Substitutions in a nanobody designed against a histidine kinase

The target was a histidine kinase from Oceanospirillum, possibly a single domain of it: MEPIFVPDSEQVRRWLNEGSTTNFVCEHCDGLHLTDLQQLDGVLDSRIFVESDHLYITSELEIRPTALLPMTIELSRMNVAFPHIKLFLEVTDESLPKLIIMDTLHTRAGVSFSQFRHFLLTTMETTRQLVTDCQEMGILTYPDQGESEEDDESESVSLH

The starting nanobody, numbered sequentially rather than by an antibody scheme, was: EVQLVESGGGVVQPGRSLRLSCAASGFTLSKASMHWVRQAPGKGLEWIGNIIGSSLINYNPSLKSLVTISRDDSTNTLYLQMNSLRAEDTAIYYCAKAKYFDDYSDDPDALDYWGKGTLVTVSS

Modelled complex:
Amino acid sequence: MEPIFVPDSEQVRRWLNEGSTTNFVCEHCDGLHLTDLQQLDGVLDSRIFVESDHLYITSELEIRPTALLPMTIELSRMNVAFPHIKLFLEVTDESLPKLIIMDTLHTRAGVSFSQFRHFLLTTMETTRQLVTDCQEMGILTYPDQGESEEDDESESVSLH
Amino acid sequence: EVQLVESGGGVVQPGRSLRLSCAASGFTLSKASMHWVRQAPGKGLEWIGNIIGSSLINYNPSLKSLVTISRDDSTNTLYLQMNSLRAEDTAIYYCAKAKYFDDYSDDPDALDYWGKGTLVTVSS
Repeated sequence: MEPIFVPDSEQVRRWLNEGSTTNFVCEHCDGLHLTDLQQLDGVLDSRIFVESDHLYITSELEIRPTALLPMTIELSRMNVAFPHIKLFLEVTDESLPKLIIMDTLHTRAGVSFSQFRHFLLTTMETTRQLVTDCQEMGILTYPDQGESEEDDESESVSLH
Repeated sequence: EVQLVESGGGVVQPGRSLRLSCAASGFTLSKASMHWVRQAPGKGLEWIGNIIGSSLINYNPSLKSLVTISRDDSTNTLYLQMNSLRAEDTAIYYCAKAKYFDDYSDDPDALDYWGKGTLVTVSS
């Protein structure tokens, strides 16, 4: 009988390591980074966040600003096609728009390693498919370079 | 491999209607910006309109009252409905796919993949 817990971040990290899922923490950010997802072309960030009664995985894809309207129209159909995933757009004044891929596991009743592992692998598989779909649509700006939002050389003129 | 095959052309009488089809393979229409373009004899390319994804449709303003673009996802087929046809609507009609899902451009030079076209002749 596999033990069940309400996991904290340390337990989740032990489970990631037990399953050989490459991960890291960074000094200036929250959560556990998922290396395999962050390496995908067009993914800015992918992390697990652990709260007291749930955990969630988010992956962030930077999209071209001209894709906002068409993606807004298509999101409902895409959410139906991937019913365990939340897809939504995040718009701020400081950066290019992002498509967020999110999945949540409720943990208050306790979760085993096998249940966590199944959630993790299922979410990762769906995320890979969604990233592939976005690459095929041509809506992503760039892979994980520090300059991924700047792909326009024709507007190099600076006004002072 | 992206392939586009137009059909439904032929000889029709003035005032009649005609529906053209474009069967797409190698990609899903809902992930693309799809365009209709025509070329009349001795003339340049004329952009008719596009559909981006499932329902974002734009038309050439001069043709807007005469045409309707639609699609059928179950058959991955794009349609052009043309009404009240005139002799000046005689042309080769092409469907084309843009590189980007969010391509709004009415510039035929921005289109990556083209079908072979289907000839429509409006004649008595």

Every structure and every change in binding described here was a computational prediction, and none was checked by experiment.

1. The first variant carried L56→I/F101→M/Y104→D, and it ranked far worse than its parent, the starting nanobody. In the parent, L56 in CDR2 had rested against the target's I73, and Y104 in CDR3 against the target's P70. The nanobody's F101, also in CDR3, had set its ring among target residues P70, M71, E74, M137 and I139, while its backbone formed a hydrogen bond with that of M137. The variant could not be placed reliably on the target, so it offered no new contacts to examine. Poorer nonpolar packing was a plausible cause, but no single substitution could be blamed.

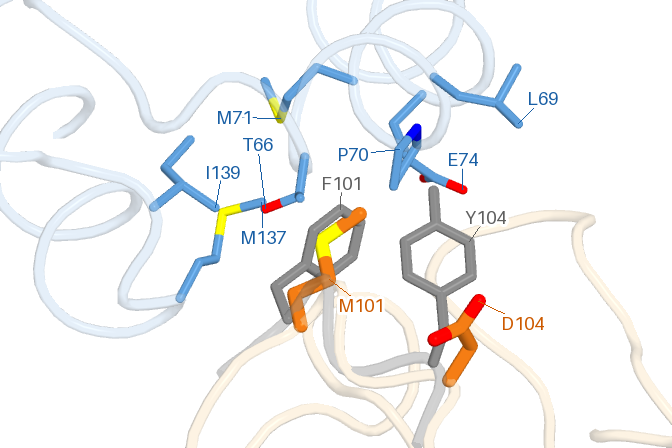
F101→M/Y104→D are laid onto the parent's pose near target P70, M71, M137 and I139, with old side chains in gray, new ones in orange and target residues in blue. In every panel, a dashed line is a polar contact in that particular model; the text follows the consensus of the predictions, so the two can differ.

2. Next came S30→D/G53→K/S55→V, which was predicted to impair binding severely. The original residues had only grazed the target: S30 in CDR1 lay near its E74 and R77, G53 in CDR2 near its E74, and S55 in CDR2 near its I73 and E74. No dependable complex emerged for the variant, and such light contacts did not explain so large a drop. One possibility was that position 53 needed the small size or backbone freedom of glycine, although that substitution was never made alone.

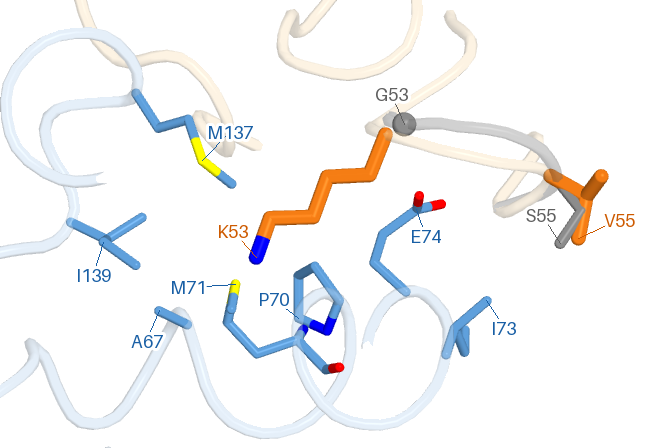
G53→K/S55→V are superimposed on the parent's pose beside target P70, I73 and E74.

3. With S55→D/Y100→F/Y104→F, computed binding went down sharply. The nanobody's Y100, in CDR3, had lain against the target's loop residues R64 and G138, and its Y104 against the target's P70. Phenylalanine kept both rings but removed their hydroxyl groups, while aspartate added a negative charge at a position close to the target's E74. Repulsion between the two acids may have contributed, but with no trustworthy bound structure it could not be separated from the loss of the hydroxyls.

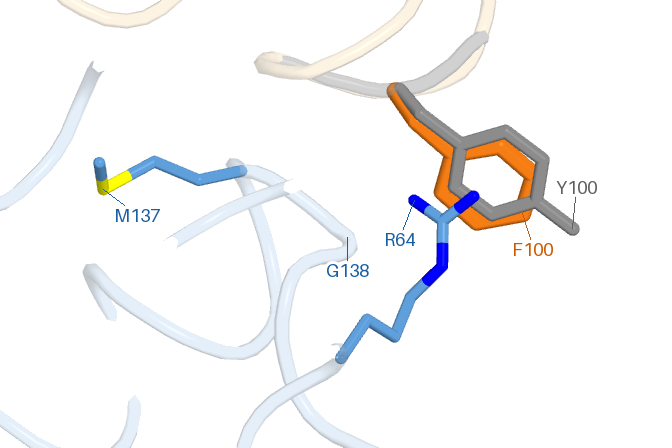
Y100→F is overlaid on the parent's pose with target R64, M137 and G138.

4. The combination K31→H/Y100→V/D102→Y was predicted to be strongly deleterious. In CDR1, K31 had formed salt bridges with the target's D133 and E136 and had leaned on D133 and M137. In CDR3, D102 had formed a salt bridge with the target's R64 and a hydrogen bond with T66, while sitting against T66 and A67. The variant thus replaced two charged partners of the target, along with the ring at nanobody position 100. Its placement was uncertain, and the share of each substitution remained unknown.

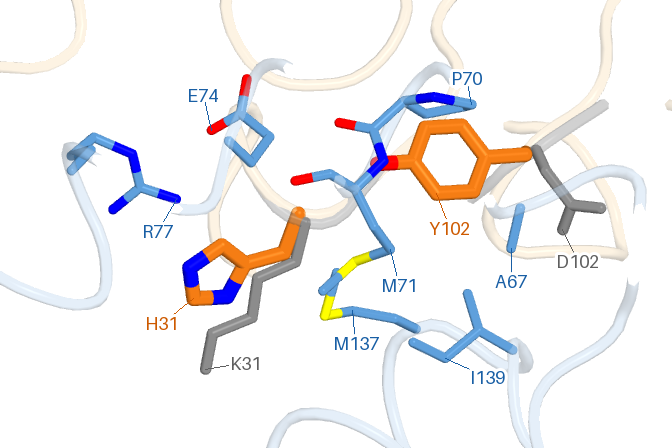
K31→H/D102→Y are laid onto the parent's pose, with target A67, P70, E74 and M137 among the residues drawn.

5. D102→Y was then made alone, still on the starting nanobody, and it ranked far worse. This one substitution was enough to leave the model without a well-defined complex. Aspartate had offered a compact negative group to the target's R64 and T66, whereas tyrosine was neutral and much larger. The missing salt bridge, crowding near the target's T66 and A67, or both could have accounted for the result.

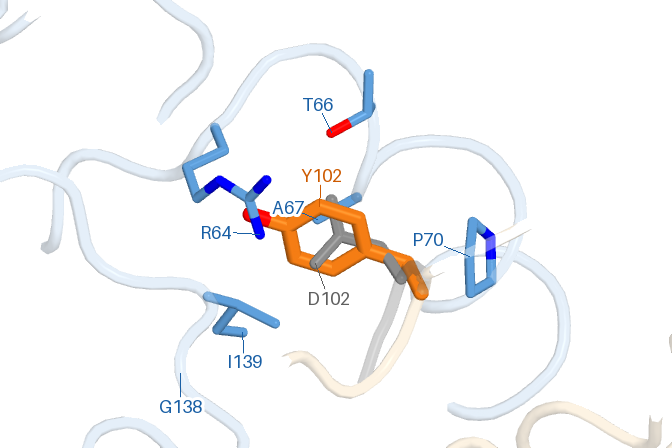
D102→Y is superimposed on the parent's pose next to target R64, T66 and A67.

6. F101→L was predicted to impair binding greatly. Leucine preserved the hydrophobic character of this CDR3 position, yet the variant had no reliable placement. Phenylalanine had reached from the target's P70, M71 and E74 across to its M137 and I139, joining two stretches far apart in sequence. The likely lesson was that this mostly nonpolar patch needed a broad, flat ring, which a smaller branched side chain could not imitate.

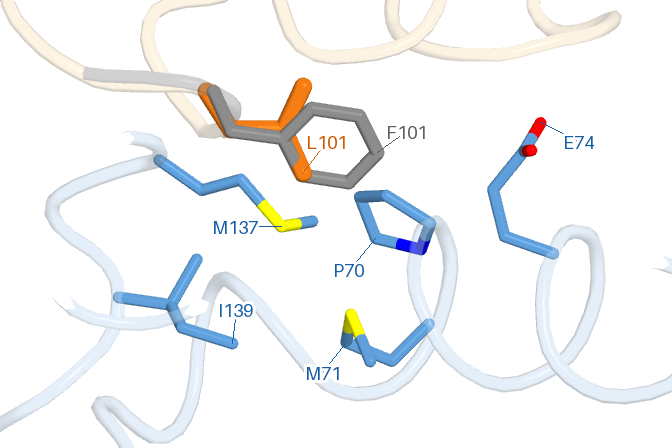
F101→L is overlaid on the parent's pose among target P70, M71, E74, M137 and I139.

7. For D102→L, computed binding fell steeply. Leucine had roughly the branched shape of aspartate, but its side chain could neither pair with the target's R64 nor accept a hydrogen bond from T66, and again no convincing complex was obtained. Since leucine and tyrosine both fared badly, the lost carboxylate seemed a better common explanation than bulk alone. The starting nanobody remained the parent.

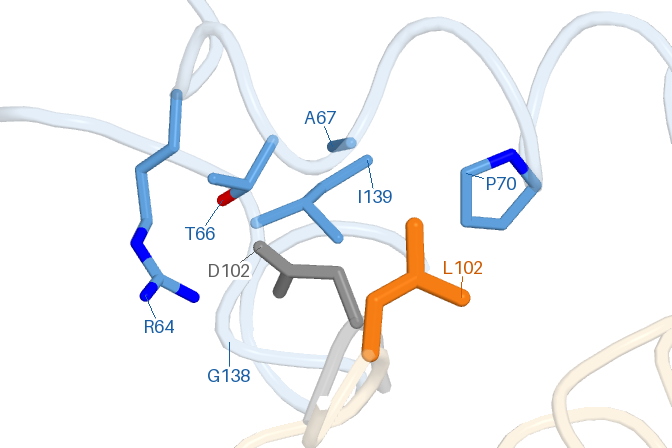
D102→L is laid onto the parent's pose beside target R64, T66 and A67.

8. K31→L, in CDR1, was predicted to improve binding. Leucine gave up the lysine's salt bridges to the target's D133 and E136, and instead lay against both residues and M137. Elsewhere in the nanobody, T28 gained a backbone hydrogen bond to the target's E136, while I52 lost its contact with the target's P70. Salt bridges near solvent often yield little net energy, because the charges must shed water to pair. Here the nonpolar fit and the new hydrogen bond apparently outweighed what was lost, and this variant became the parent.

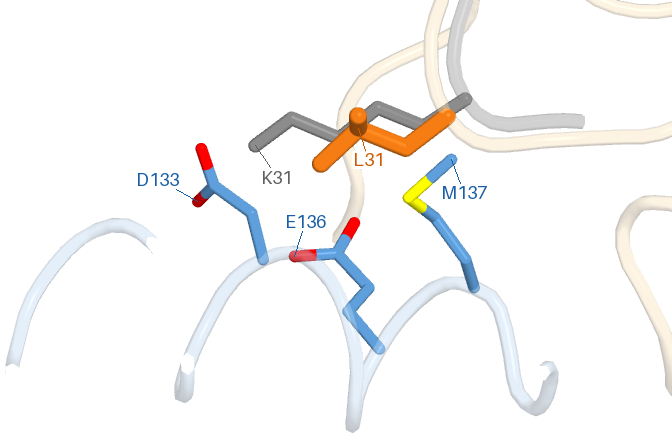
K31→L is shown with target D133, E136 and M137.

9. On the new parent, Y100→A ranked worse. The tyrosine had covered the target's R64 and G138, whereas alanine only brushed R64, M137 and G138. The complex was still modelled clearly, so the ring was not essential for positioning the nanobody. Reduced contact with these target loops was a reasonable explanation for the decline, and tyrosine was kept.

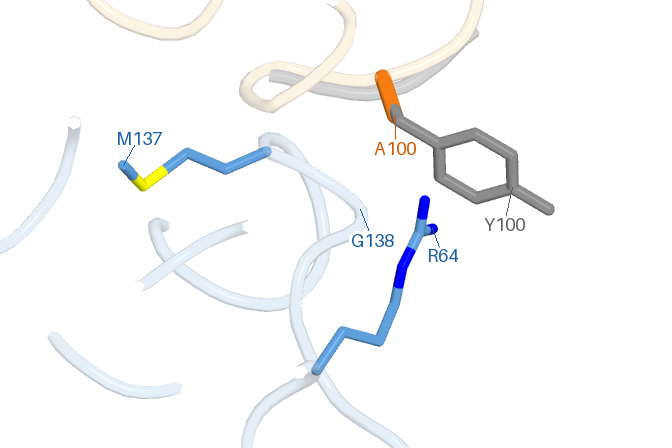
Y100→A is shown beside target R64, M137 and G138.

10. The variant L31→Y/S54→T/Y104→D was predicted to be about neutral. In CDR1, Y31 stayed against the target's D133 and M137 and added a hydrogen bond to D133, but lost the leucine's contact with E136. In CDR2, T54 retained the serine's backbone and side-chain hydrogen bonds to the target's E74 and its contact with R77, and added some packing against E74. In CDR3, D104 made no lasting contact, where tyrosine had touched the target's P70. Gains and losses may have cancelled, or each substitution may have mattered little. None of them was carried forward.

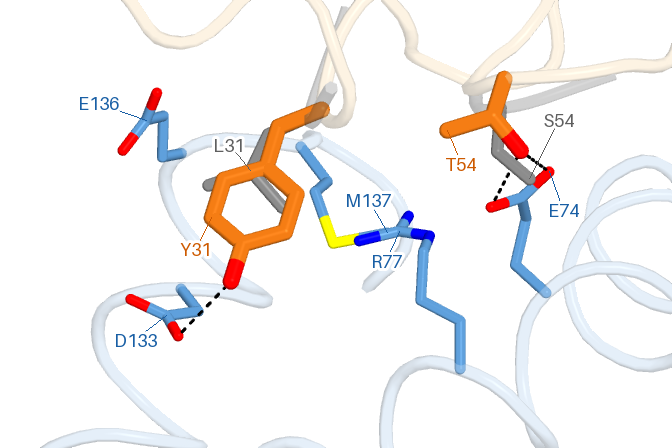
L31→Y/S54→T are shown with target E74, R77, D133, E136 and M137.

11. Y100→L ranked far below the parent. The tyrosine's contacts with the target's R64 and G138 had no counterpart to inspect, because the bound arrangement became uncertain. Leucine fared worse than alanine had, so side-chain size alone could not describe this position. A branched hydrocarbon may have suited the arginine and the nearby loop backbone poorly, but the contacts did not settle the matter.

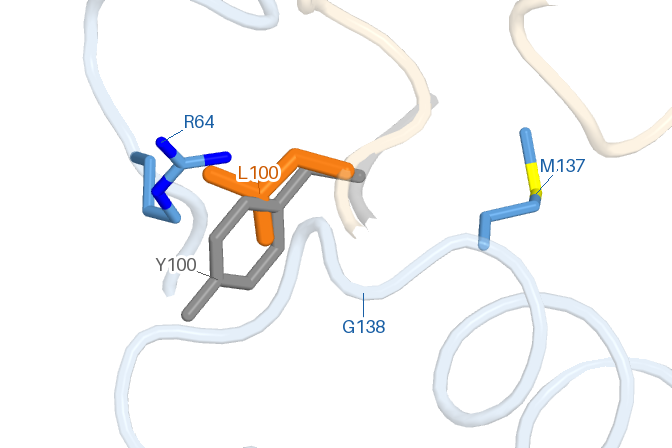
Y100→L is superimposed on the parent's pose near target R64, M137 and G138.

12. F101→M was predicted to be highly deleterious. This time the complex could be examined. Methionine kept the backbone hydrogen bond to the target's M137 and still touched P70 and M137, but it lost the ring's contacts with E74 and I139. Together with the leucine result, this suggested that neither hydrophobicity nor the backbone bond was sufficient, and that the side chain had to fill the width of the patch.

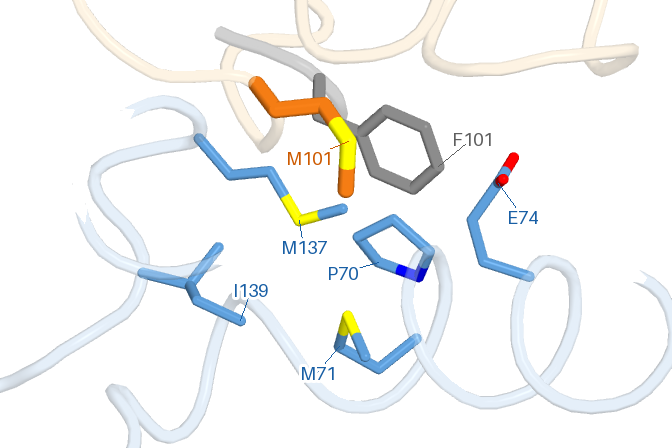
F101→M is shown among target P70, M71, E74, M137 and I139.

13. With L56→W, in CDR2, computed binding went up by a large margin. Leucine had reached only the target's I73, whereas tryptophan spread across L69, P70 and I73. These residues lay within about a turn of one another on a helix and presented a continuous nonpolar surface. The broad indole ring probably buried more of that surface than leucine could. This variant, carrying both L31 and W56, became the parent.

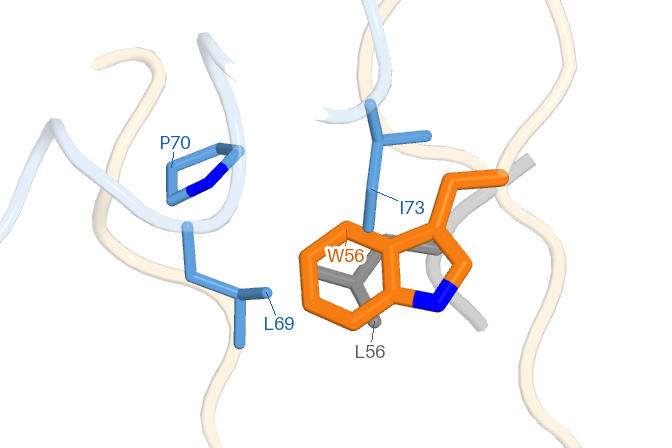
L56→W is shown against target L69, P70 and I73.

14. D102→Q ranked far worse than that parent. Glutamine formed hydrogen bonds with the target's R64 and T66 and still rested on T66, but the salt bridge and the contact with A67 were gone. The nanobody also shifted on the target, and its Y104 came away from the target's P70. Even a polar replacement therefore fell short, which suggested that the site favored the negative charge of aspartate, perhaps together with its short reach.

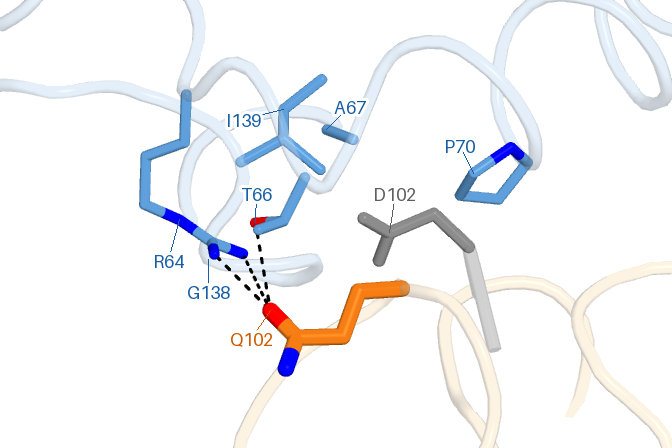
D102→Q is shown with target R64, T66, A67 and P70.

15. The CDR3 combination Y100→N/D103→Y/S105→G was predicted to be beneficial. N100 kept the contact with the target's G138 but gave up the one with R64. Nanobody positions 103 and 105 had no persistent contact with the target before or after. Meanwhile, the unchanged D102 gained packing against the target's R64 and I139. The loop may have settled in a way that seated this aspartate more closely, although no one substitution could be credited. All three were kept.

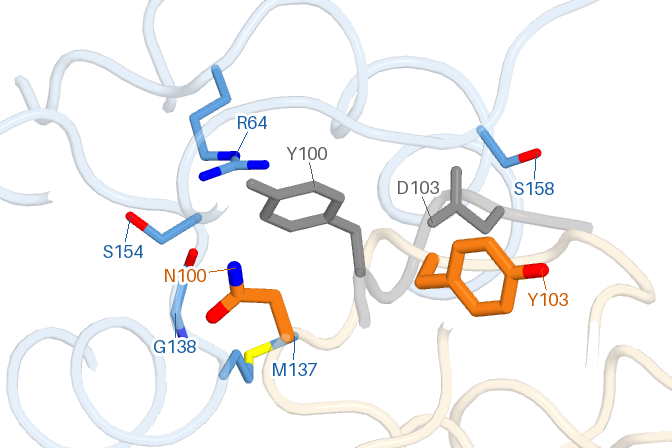
Y100→N/D103→Y are shown with target R64, M137, G138, S154 and S158.

The best design overall carried K31→L/L56→W/Y100→N/D103→Y/S105→G. It ranked far better than the starting nanobody, and its interface was predicted with confidence. Its sequence was: EVQLVESGGGVVQPGRSLRLSCAASGFTLSLASMHWVRQAPGKGLEWIGNIIGSSWINYNPSLKSLVTISRDDSTNTLYLQMNSLRAEDTAIYYCAKAKNFDYYGDDPDALDYWGKGTLVTVSS

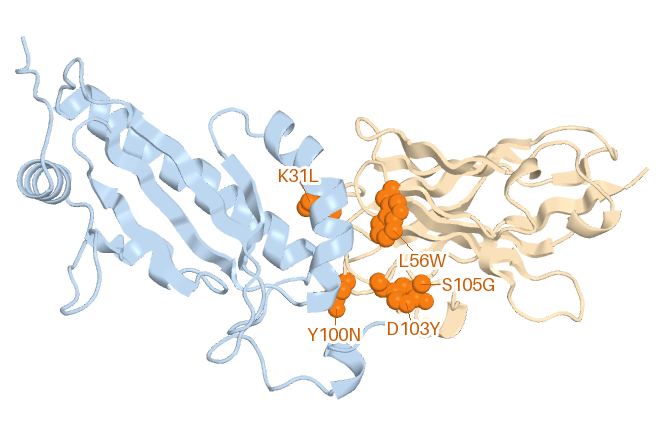
The final complex is shown with the target in pale blue, the nanobody in pale orange and the side chains that differ from the start as orange spheres.

Taken together, the predictions favored a binder built around two neighboring CDR3 residues. Position 101 called for phenylalanine, with its ring spanning the target's P70, M71, E74, M137 and I139 and its backbone bonded to M137. Position 102 called for aspartate, paired with the target's R64 and hydrogen-bonded to T66.

Around that core, the predictions favored wider nonpolar contact. The clearest gain came from tryptophan at binder position 56, over the target's L69, P70 and I73. At binder position 31, leucine was preferred to lysine, even beside the target's acidic D133 and E136. A small hydroxyl residue at binder position 54 maintained the hydrogen bonds to the target's E74. The binder's T28 and Y104 completed the modelled interface, meeting the target at E136 and at L69 and P70 respectively, though neither was tested alone. Binder position 100 accommodated tyrosine, or asparagine in the company of Y103 and G105.

The predictions argued against leucine or methionine at binder position 101, against tyrosine, leucine or glutamine at 102, and against alanine or leucine at 100. Computed binding was best when the central ring and its neighboring charge were preserved and the packing around them was extended.